# Antibody Fv edits against a Blastopirellula STAS domain-containing protein

The binder covered a surface of the Blastopirellula STAS domain-containing protein made up of an acidic loop, a largely hydrophobic helical face and the edge of a neighbouring strand. Every structure and outcome here came from computational prediction, and none was measured in an assay.

Target sequence: MNLETENQPLEVVLSVTGKTFINGVEALLDAHLRRLCSQERCARSVRIVAGEECRFDHVAEIFRVCRHWGVADISLAS

Starting Fv: VH: EVQLVESGGGLVQPGGSLRLSCAASGFTFSNSYIHWVRQAPGKGLEWVAYIYPKDGSTSYADSVKGRFTISADTSKNTAYLQMNSLRAEDTAVYYCARIIKFPGYPLMSAFLYWGQGTLVTVSS VL: DIQMTQSPSSLSASVGDRVTITCRASQSVGDYVAWYQQKPGKAPKLLIYSAFVRMSGVPSRFSGSRSGTDFTLTISSLQPEDFATYYCQQFYDSSRWTFGQGTKVEIK

Predicted complex (target, then binder):
Amino acid sequence: MNLETENQPLEVVLSVTGKTFINGVEALLDAHLRRLCSQERCARSVRIVAGEECRFDHVAEIFRVCRHWGVADISLAS
Amino acid sequence: EVQLVESGGGLVQPGGSLRLSCAASGFTFSNSYIHWVRQAPGKGLEWVAYIYPKDGSTSYADSVKGRFTISADTSKNTAYLQMNSLRAEDTAVYYCARIIKFPGYPLMSAFLYWGQGTLVTVSS
Amino acid sequence: DIQMTQSPSSLSASVGDRVTITCRASQSVGDYVAWYQQKPGKAPKLLIYSAFVRMSGVPSRFSGSRSGTDFTLTISSLQPEDFATYYCQQFYDSSRWTFGQGTKVEIK
Repeated sequence: MNLETENQPLEVVLSVTGKTFINGVEALLDAHLRRLCSQERCARSVRIVAGEECRFDHVAEIFRVCRHWGVADISLAS
Repeated sequence: EVQLVESGGGLVQPGGSLRLSCAASGFTFSNSYIHWVRQAPGKGLEWVAYIYPKDGSTSYADSVKGRFTISADTSKNTAYLQMNSLRAEDTAVYYCARIIKFPGYPLMSAFLYWGQGTLVTVSS
Repeated sequence: DIQMTQSPSSLSASVGDRVTITCRASQSVGDYVAWYQQKPGKAPKLLIYSAFVRMSGVPSRFSGSRSGTDFTLTISSLQPEDFATYYCQQFYDSSRWTFGQGTKVEIK
């Protein structure tokens, strides 16, 4: 049973190799957001955790995917 | 934690010279772009220069080219701004700043880390 | 040079107001615009990265948006600590970072 609340942001951790982790488990962000969101709206906030050694093209791709699925509240912890 | 501490500001006459220092800690100094950004009293922000200490790459705003020289000493984790031929319009608080930078696409970033600033006053 | 034209230069607002500040780039800069808050005697603080992305620790009442070369910072419900000067900045041209002239948000 999953008791996650919609008030907490979805935390996405980007590794230096370009992999994304959600709740400590490797996941494809595009597929994950597809299940959570519609293309018109996404109620969930997304918090991106990316250290400065993460490549820009991987960081930018996460921004693009979030925008594609209509995530209006995107934050970055670097 | 990232820290940047400016020093060397003061009162100087037009045509004079002054050297500012930016002492850095909490990050790999040699592999980070170190910038100077200034702000005239009551005015907005103006980018001045950067250095990449690892290879010595520099860039300067047109307003300071030929008068200002940025340099770095990696053994001291310190960047310097040598300011020559100072003019009244150079009067400002000078901030040392470091960008948030993701490798693979240089310098496409914003200024996340700032020092406290040091005031330079150029006045007769 | 890429010029960033910021408007208004100042505004007066009350706590709880929705505040909108606009910055227009003189040419296309993609999403590569940042927003800063500066309080008197302090260094600027980065609020918004890459037009839309709020920095961690910045309250969710701050948001950024883009329409073409027009960029907007919105404060959805102004708080007492939000009275400050706000700057936009383009970082598209990696050798010529330019800032808007600032918008001072004052208590009404």

Binder residues carry H: for the heavy chain or L: for the light chain, and unprefixed residues belong to the target. Numbering is sequential along each chain. Each candidate was made from, and compared with, the working design, meaning the best one up to that point.

1. H:Ile100Gly with L:Val53Leu made the modelled interaction much weaker. In CDR-H3, H:Ile100 had rested against Ser78, while L:Val53 in CDR-L2 had nestled among Phe63, Ile74, Ser75 and Leu76. The candidate could not be placed reliably on the target. Glycine removes a side chain and leucine may crowd a snug site, but their effects could not be separated.

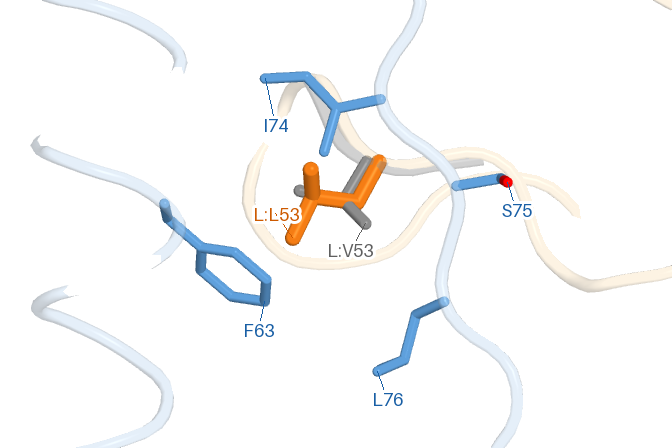
L:Val53Leu overlaid on the earlier pose near Phe63, Ile74, Ser75 and Leu76, with the old side chain gray, the new one orange and target residues blue. Throughout, dashed lines are the polar contacts of just the one model drawn; a bond that most other predictions lack is treated as absent in the text.

2. H:Tyr113Ser and L:Arg54His together were predicted to destabilize the complex severely. H:Tyr113 in CDR-H3 had only grazed Glu52. L:Arg54 in CDR-L2 had formed a salt bridge with Asp73, lain against Ser75 and hydrogen-bonded backbone to backbone with Ile74 and Leu76. No dependable binding mode emerged. Histidine, shorter and mostly uncharged, would replace that salt bridge poorly, though either edit could have contributed.

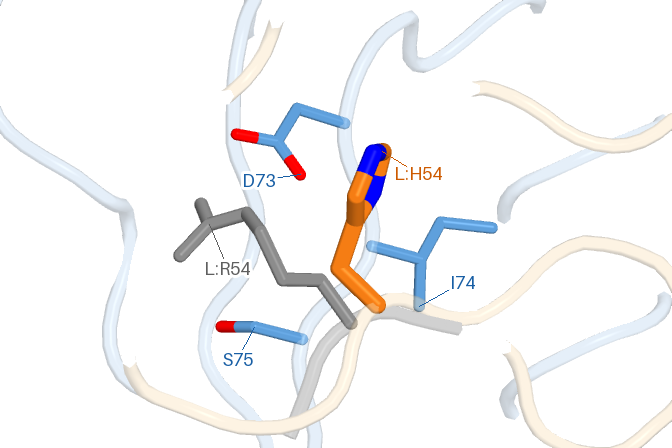
L:Arg54His beside Asp73, Ile74 and Ser75.

3. L:Val53His was predicted to impair binding greatly. Valine had fitted between Phe63 on the helix and Ile74 to Leu76 on the strand, and with histidine the docking became uncertain. A larger, polar ring probably suits this hydrophobic niche badly.

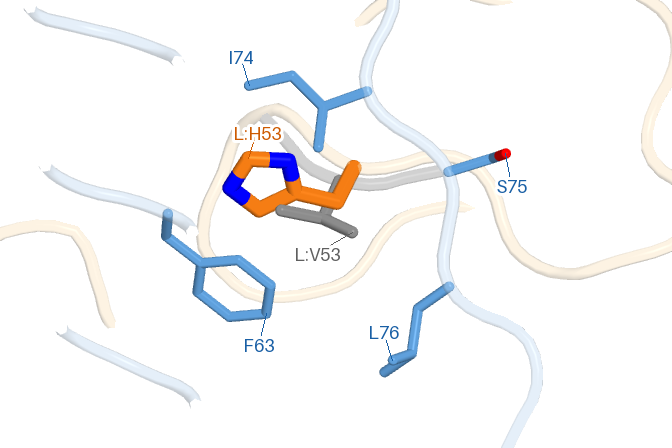
L:Val53His overlaid on the earlier pose, with Phe63, Ile74, Ser75 and Leu76.

4. With L:Arg54Leu, the modelled interaction became far weaker, and the Fv had no well-defined position. Leucine can in principle make the same backbone hydrogen bonds as arginine, but it cannot pair with Asp73, which suggested that the charge mattered.

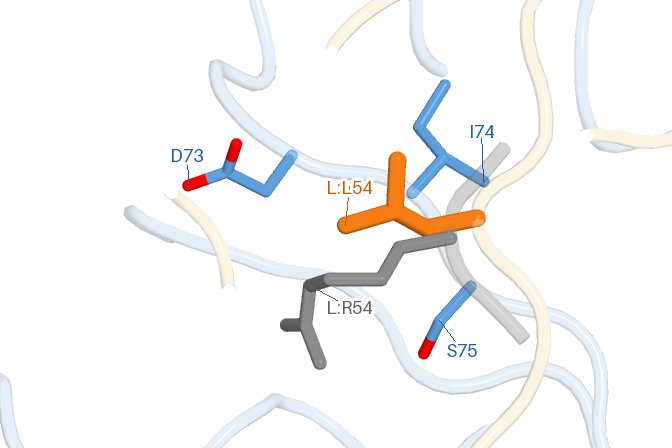
L:Arg54Leu next to Asp73, Ile74 and Ser75.

5. The CDR-L2 pair L:Phe52Leu and L:Ser56Tyr was expected to hurt binding. L:Phe52 had lain against Arg67. L:Ser56 had hydrogen-bonded to Arg47, made a backbone hydrogen bond with Leu76 and touched Ala77. The new arrangement was unresolved, so either the lost aromatic ring or the added bulk beside the strand might have been responsible.

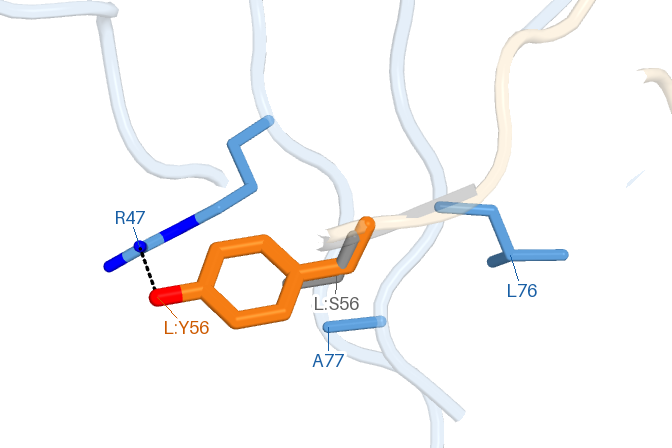
L:Ser56Tyr with Arg47, Leu76 and Ala77.

6. Combining L:Tyr49Arg with L:Ser56Ile was predicted to be very harmful. The framework residue L:Tyr49 had covered Phe63 and Leu76, and arginine brought a charge to that hydrophobic patch. Isoleucine lacks the hydroxyl that serine could offer Arg47. With no trustworthy model of the complex, both explanations remained plausible.

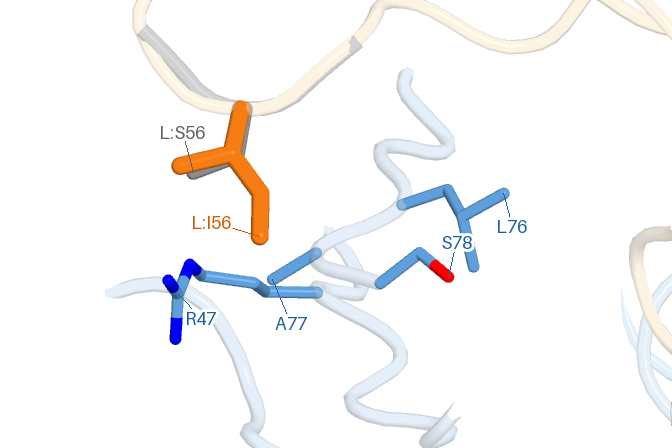
L:Ser56Ile overlaid on the earlier pose, near Arg47, Leu76, Ala77 and Ser78.

7. L:Tyr32Asp was predicted to destabilize the complex strongly. This CDR-L1 tyrosine had packed against Phe56, and the candidate found no convincing orientation. A short carboxylate is presumably a poor substitute for a ring against an aromatic neighbour.

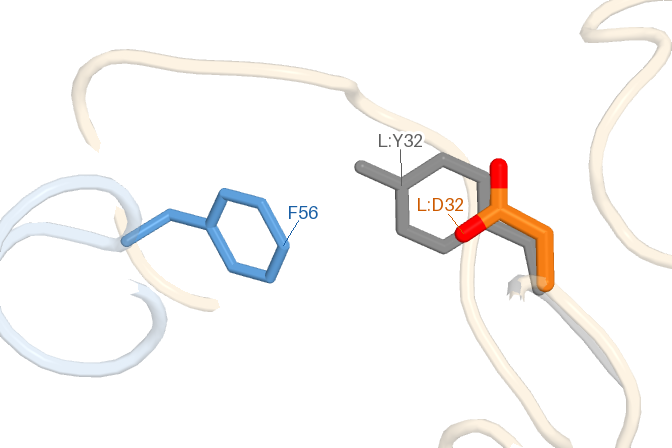
L:Tyr32Asp and target Phe56.

8. L:Arg54Ala was expected to hurt binding badly. A methyl group cannot bridge to Asp73 and offers Ser75 little surface, and the placement was again unreliable. Since small and large nonpolar replacements fared alike, the missing arginine chemistry seemed a likelier cause than crowding.

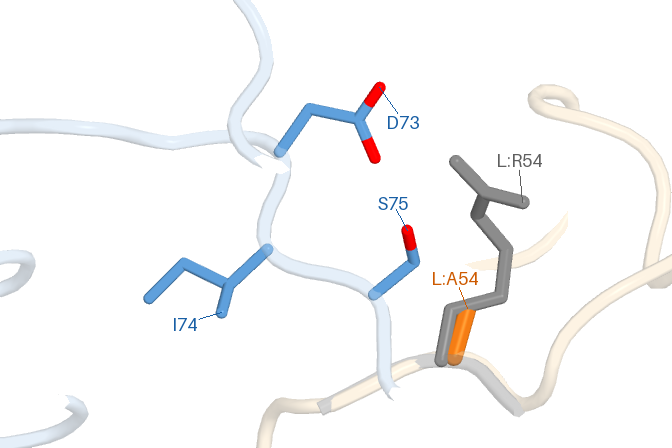
L:Arg54Ala overlaid on the earlier pose, alongside Asp73, Ile74 and Ser75.

9. H:Arg98Pro plus L:Arg54Asp sharply weakened the modelled interaction. The arginines had formed salt bridges, H:Arg98 with Glu52 and L:Arg54 with Asp73, and without them no clear pose was found. Proline may also distort the base of CDR-H3, and aspartate would face a like charge, but their shares of the loss were unknown.

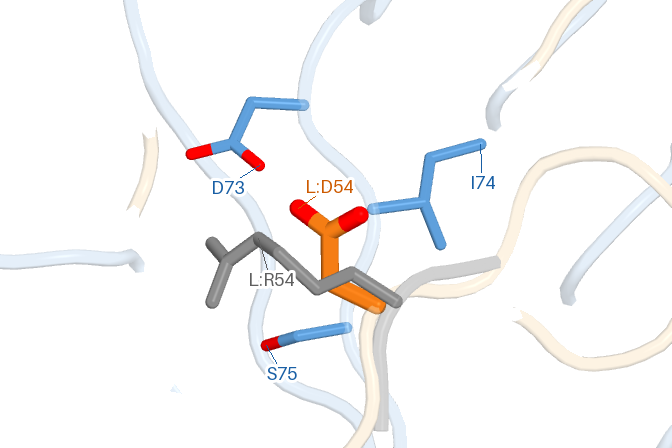
L:Arg54Asp overlaid on the earlier pose, with Asp73, Ile74 and Ser75.

10. L:Ser56Pro was predicted to impair binding severely. Serine had hydrogen-bonded to Arg47 and to the Leu76 backbone. Proline has neither a hydroxyl nor a backbone NH, which may explain why the Fv no longer settled on the target.

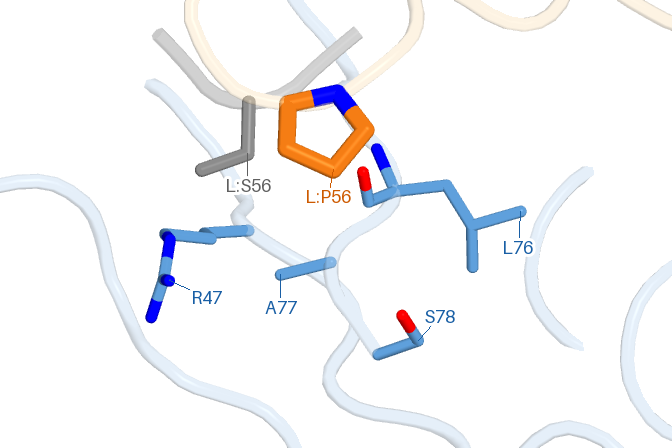
L:Ser56Pro near Arg47, Leu76, Ala77 and Ser78.

11. H:Tyr52Lys with L:Met55Ile made the modelled interaction stronger. In CDR-H2, neither H:Tyr52 nor its lysine replacement touched the target consistently. In CDR-L2, L:Met55 had packed against Leu76, whereas isoleucine only brushed it. These contacts did not explain the gain, and neither edit could be credited alone. Both entered the working design.

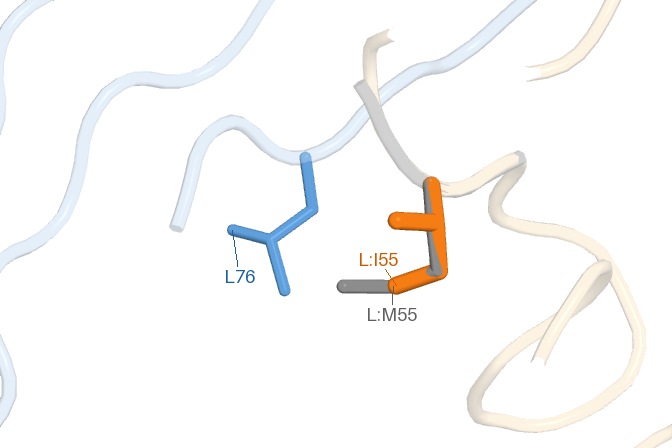
L:Met55Ile beside Leu76.

12. L:Arg54Leu, now on the updated working design, was predicted to be highly harmful. The side chain that paired with Asp73 was gone and the pose was uncertain, so the newly adopted edits had evidently not relieved the dependence on this arginine.

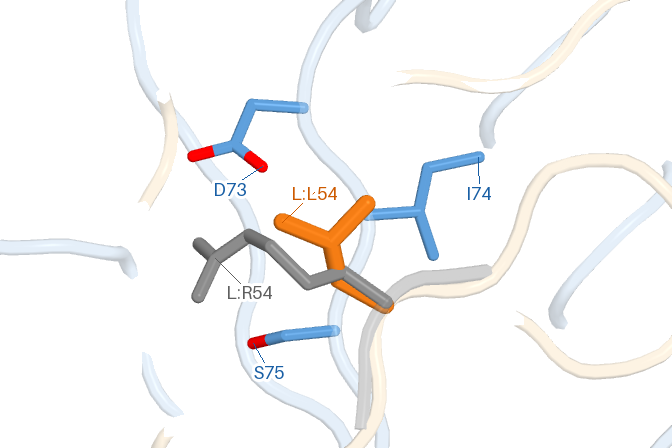
L:Arg54Leu overlaid on the earlier pose, by Asp73, Ile74 and Ser75.

13. L:Phe52Leu by itself was predicted to destabilize the complex greatly, leaving no credible docking. Phenylalanine had packed against Arg67, and a flat ring may suit the long arginine side chain and its charge better than branched leucine does. The loss was larger than in candidate 5, which had an additional edit and a different parent.

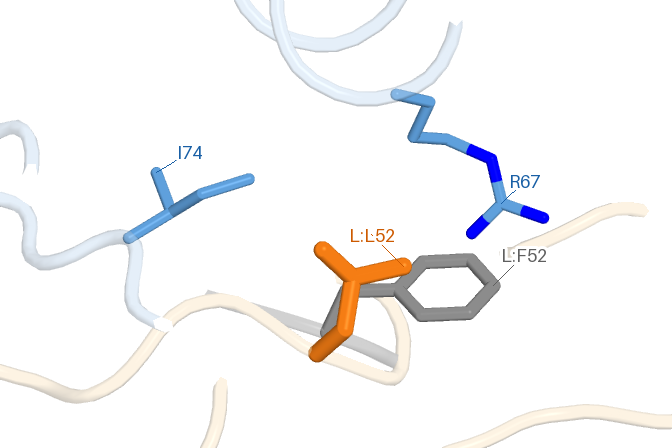
L:Phe52Leu with Arg67 and Ile74.

14. H:Tyr105Ala was expected to help binding. At this CDR-H3 position alanine still touched Phe56, as tyrosine had, while L:Ser50 lost its contact with Phe63. The ring thus appeared dispensable, although the contacts gave no clear reason for an improvement. The edit was carried forward.

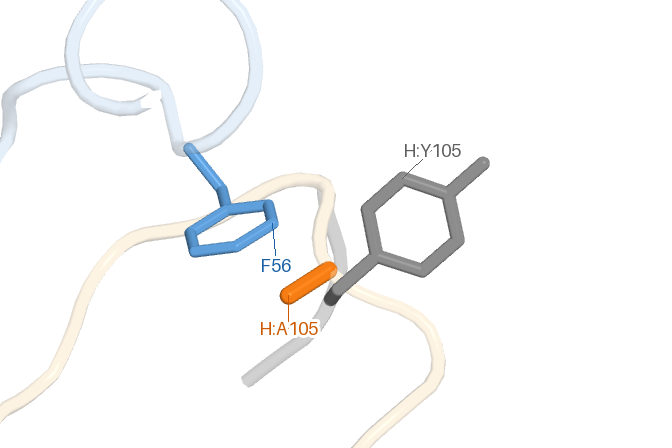
H:Tyr105Ala and target Phe56.

15. H:Ala105Arg was predicted to improve binding further. Arginine also packed against Phe56. Elsewhere, H:Lys101 gained a hydrogen bond to Glu52 involving the backbone, L:Ser50 regained Phe63, and H:Phe102 drew away from Cys54 and Leu76. Since both alanine and arginine outdid tyrosine, size alone was no explanation. Arginine's flexible chain may have fitted against Phe56 while letting the loop settle differently. This became the working design.

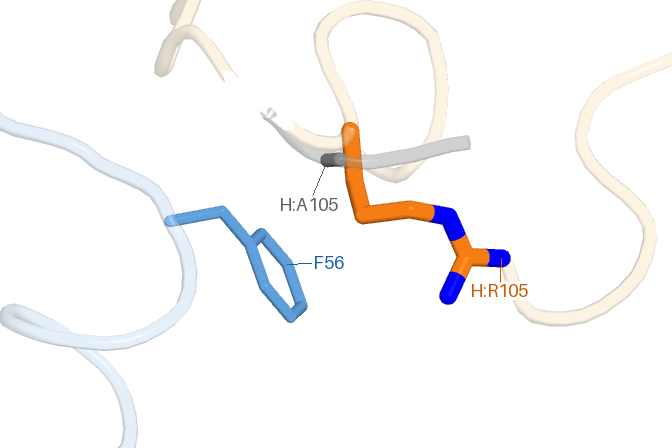
H:Ala105Arg against Phe56.

16. With H:Lys54Ser and L:Tyr32Asp, the modelled interaction got weaker. The CDR-H2 position made no lasting target contact before or after, but L:Asp32 lost the packing that tyrosine had made with Phe56. H:Met108 also left Phe56 and the H:Lys101 hydrogen bond to Glu52 disappeared, while H:Phe102 returned to Cys54. Together with candidate 7, this suggested that the aspartate loosened the cluster around Phe56.

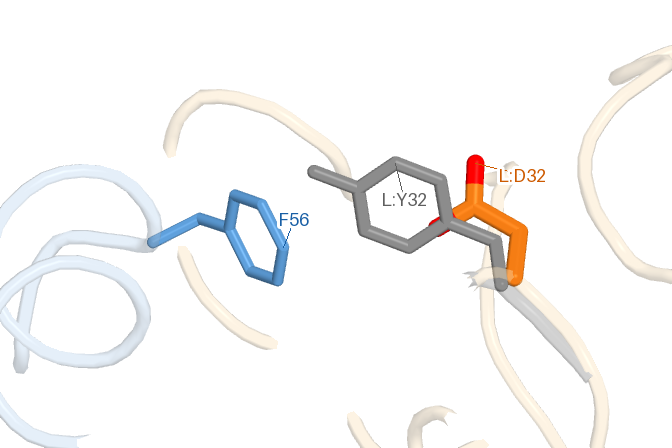
L:Tyr32Asp next to Phe56.

17. H:Lys54Ser alone was predicted to be harmless, leaving binding about the same. Neither lysine nor serine engaged the target steadily, which pointed to L:Tyr32Asp as the cause of the loss in candidate 16. The working design kept its lysine.

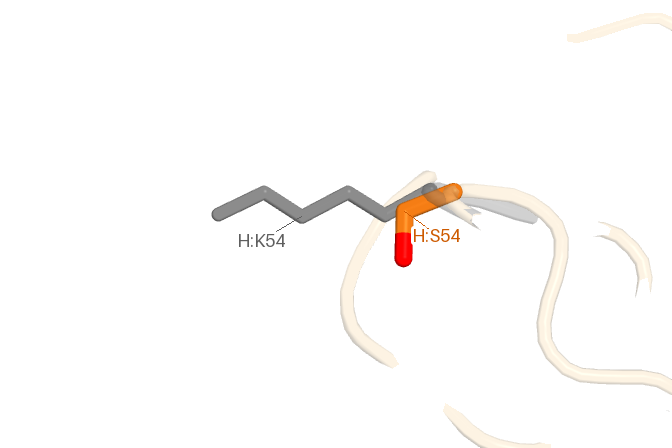
H:Lys54Ser, with no target residue near enough to be drawn.

The best design overall was candidate 15, which carried H:Tyr52Lys, H:Tyr105Arg and L:Met55Ile. It was predicted to bind far better than the starting Fv, and its interface was modelled with confidence.

Final Fv: VH: EVQLVESGGGLVQPGGSLRLSCAASGFTFSNSYIHWVRQAPGKGLEWVAYIKPKDGSTSYADSVKGRFTISADTSKNTAYLQMNSLRAEDTAVYYCARIIKFPGRPLMSAFLYWGQGTLVTVSS VL: DIQMTQSPSSLSASVGDRVTITCRASQSVGDYVAWYQQKPGKAPKLLIYSAFVRISGVPSRFSGSRSGTDFTLTISSLQPEDFATYYCQQFYDSSRWTFGQGTKVEIK

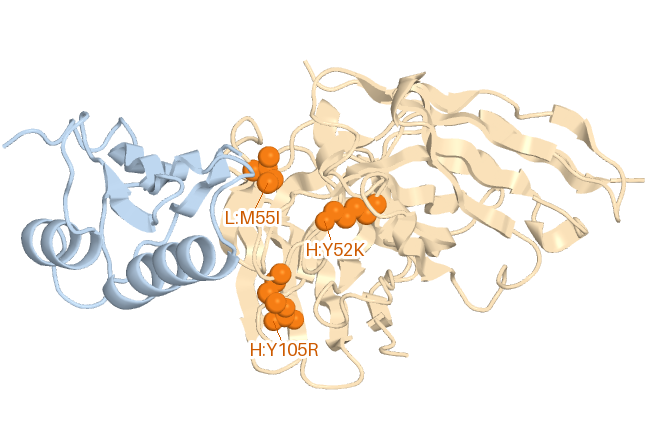
The whole final complex, with the target pale blue, the binder pale orange and side chains that differ from the start shown as orange spheres.

Along the target's strand edge, the predictions favored keeping the CDR-L2 residues that paired with it: a long, positive side chain at L:Arg54 for Asp73, a small hydrogen-bonding one at L:Ser56 for Arg47, and backbone bonds to Ile74 and Leu76. Against the helix they favored compact, hydrophobic L:Val53 by Phe63 and aromatic L:Phe52 on Arg67. Around Phe56 they favored the ring of L:Tyr32, with arginine preferred to alanine, and alanine to tyrosine, at H:105.

The final model also relied on H:Phe102, H:Pro103 and H:Met108 around Phe56, on H:Arg98 and H:Lys101 at Glu52, and on L:Tyr49 over Phe63 and Leu76, though none was edited in isolation. The predictions argued against removing the positive charge at L:54, and against histidine at L:53, leucine at L:52, proline at L:56 and aspartate at L:32.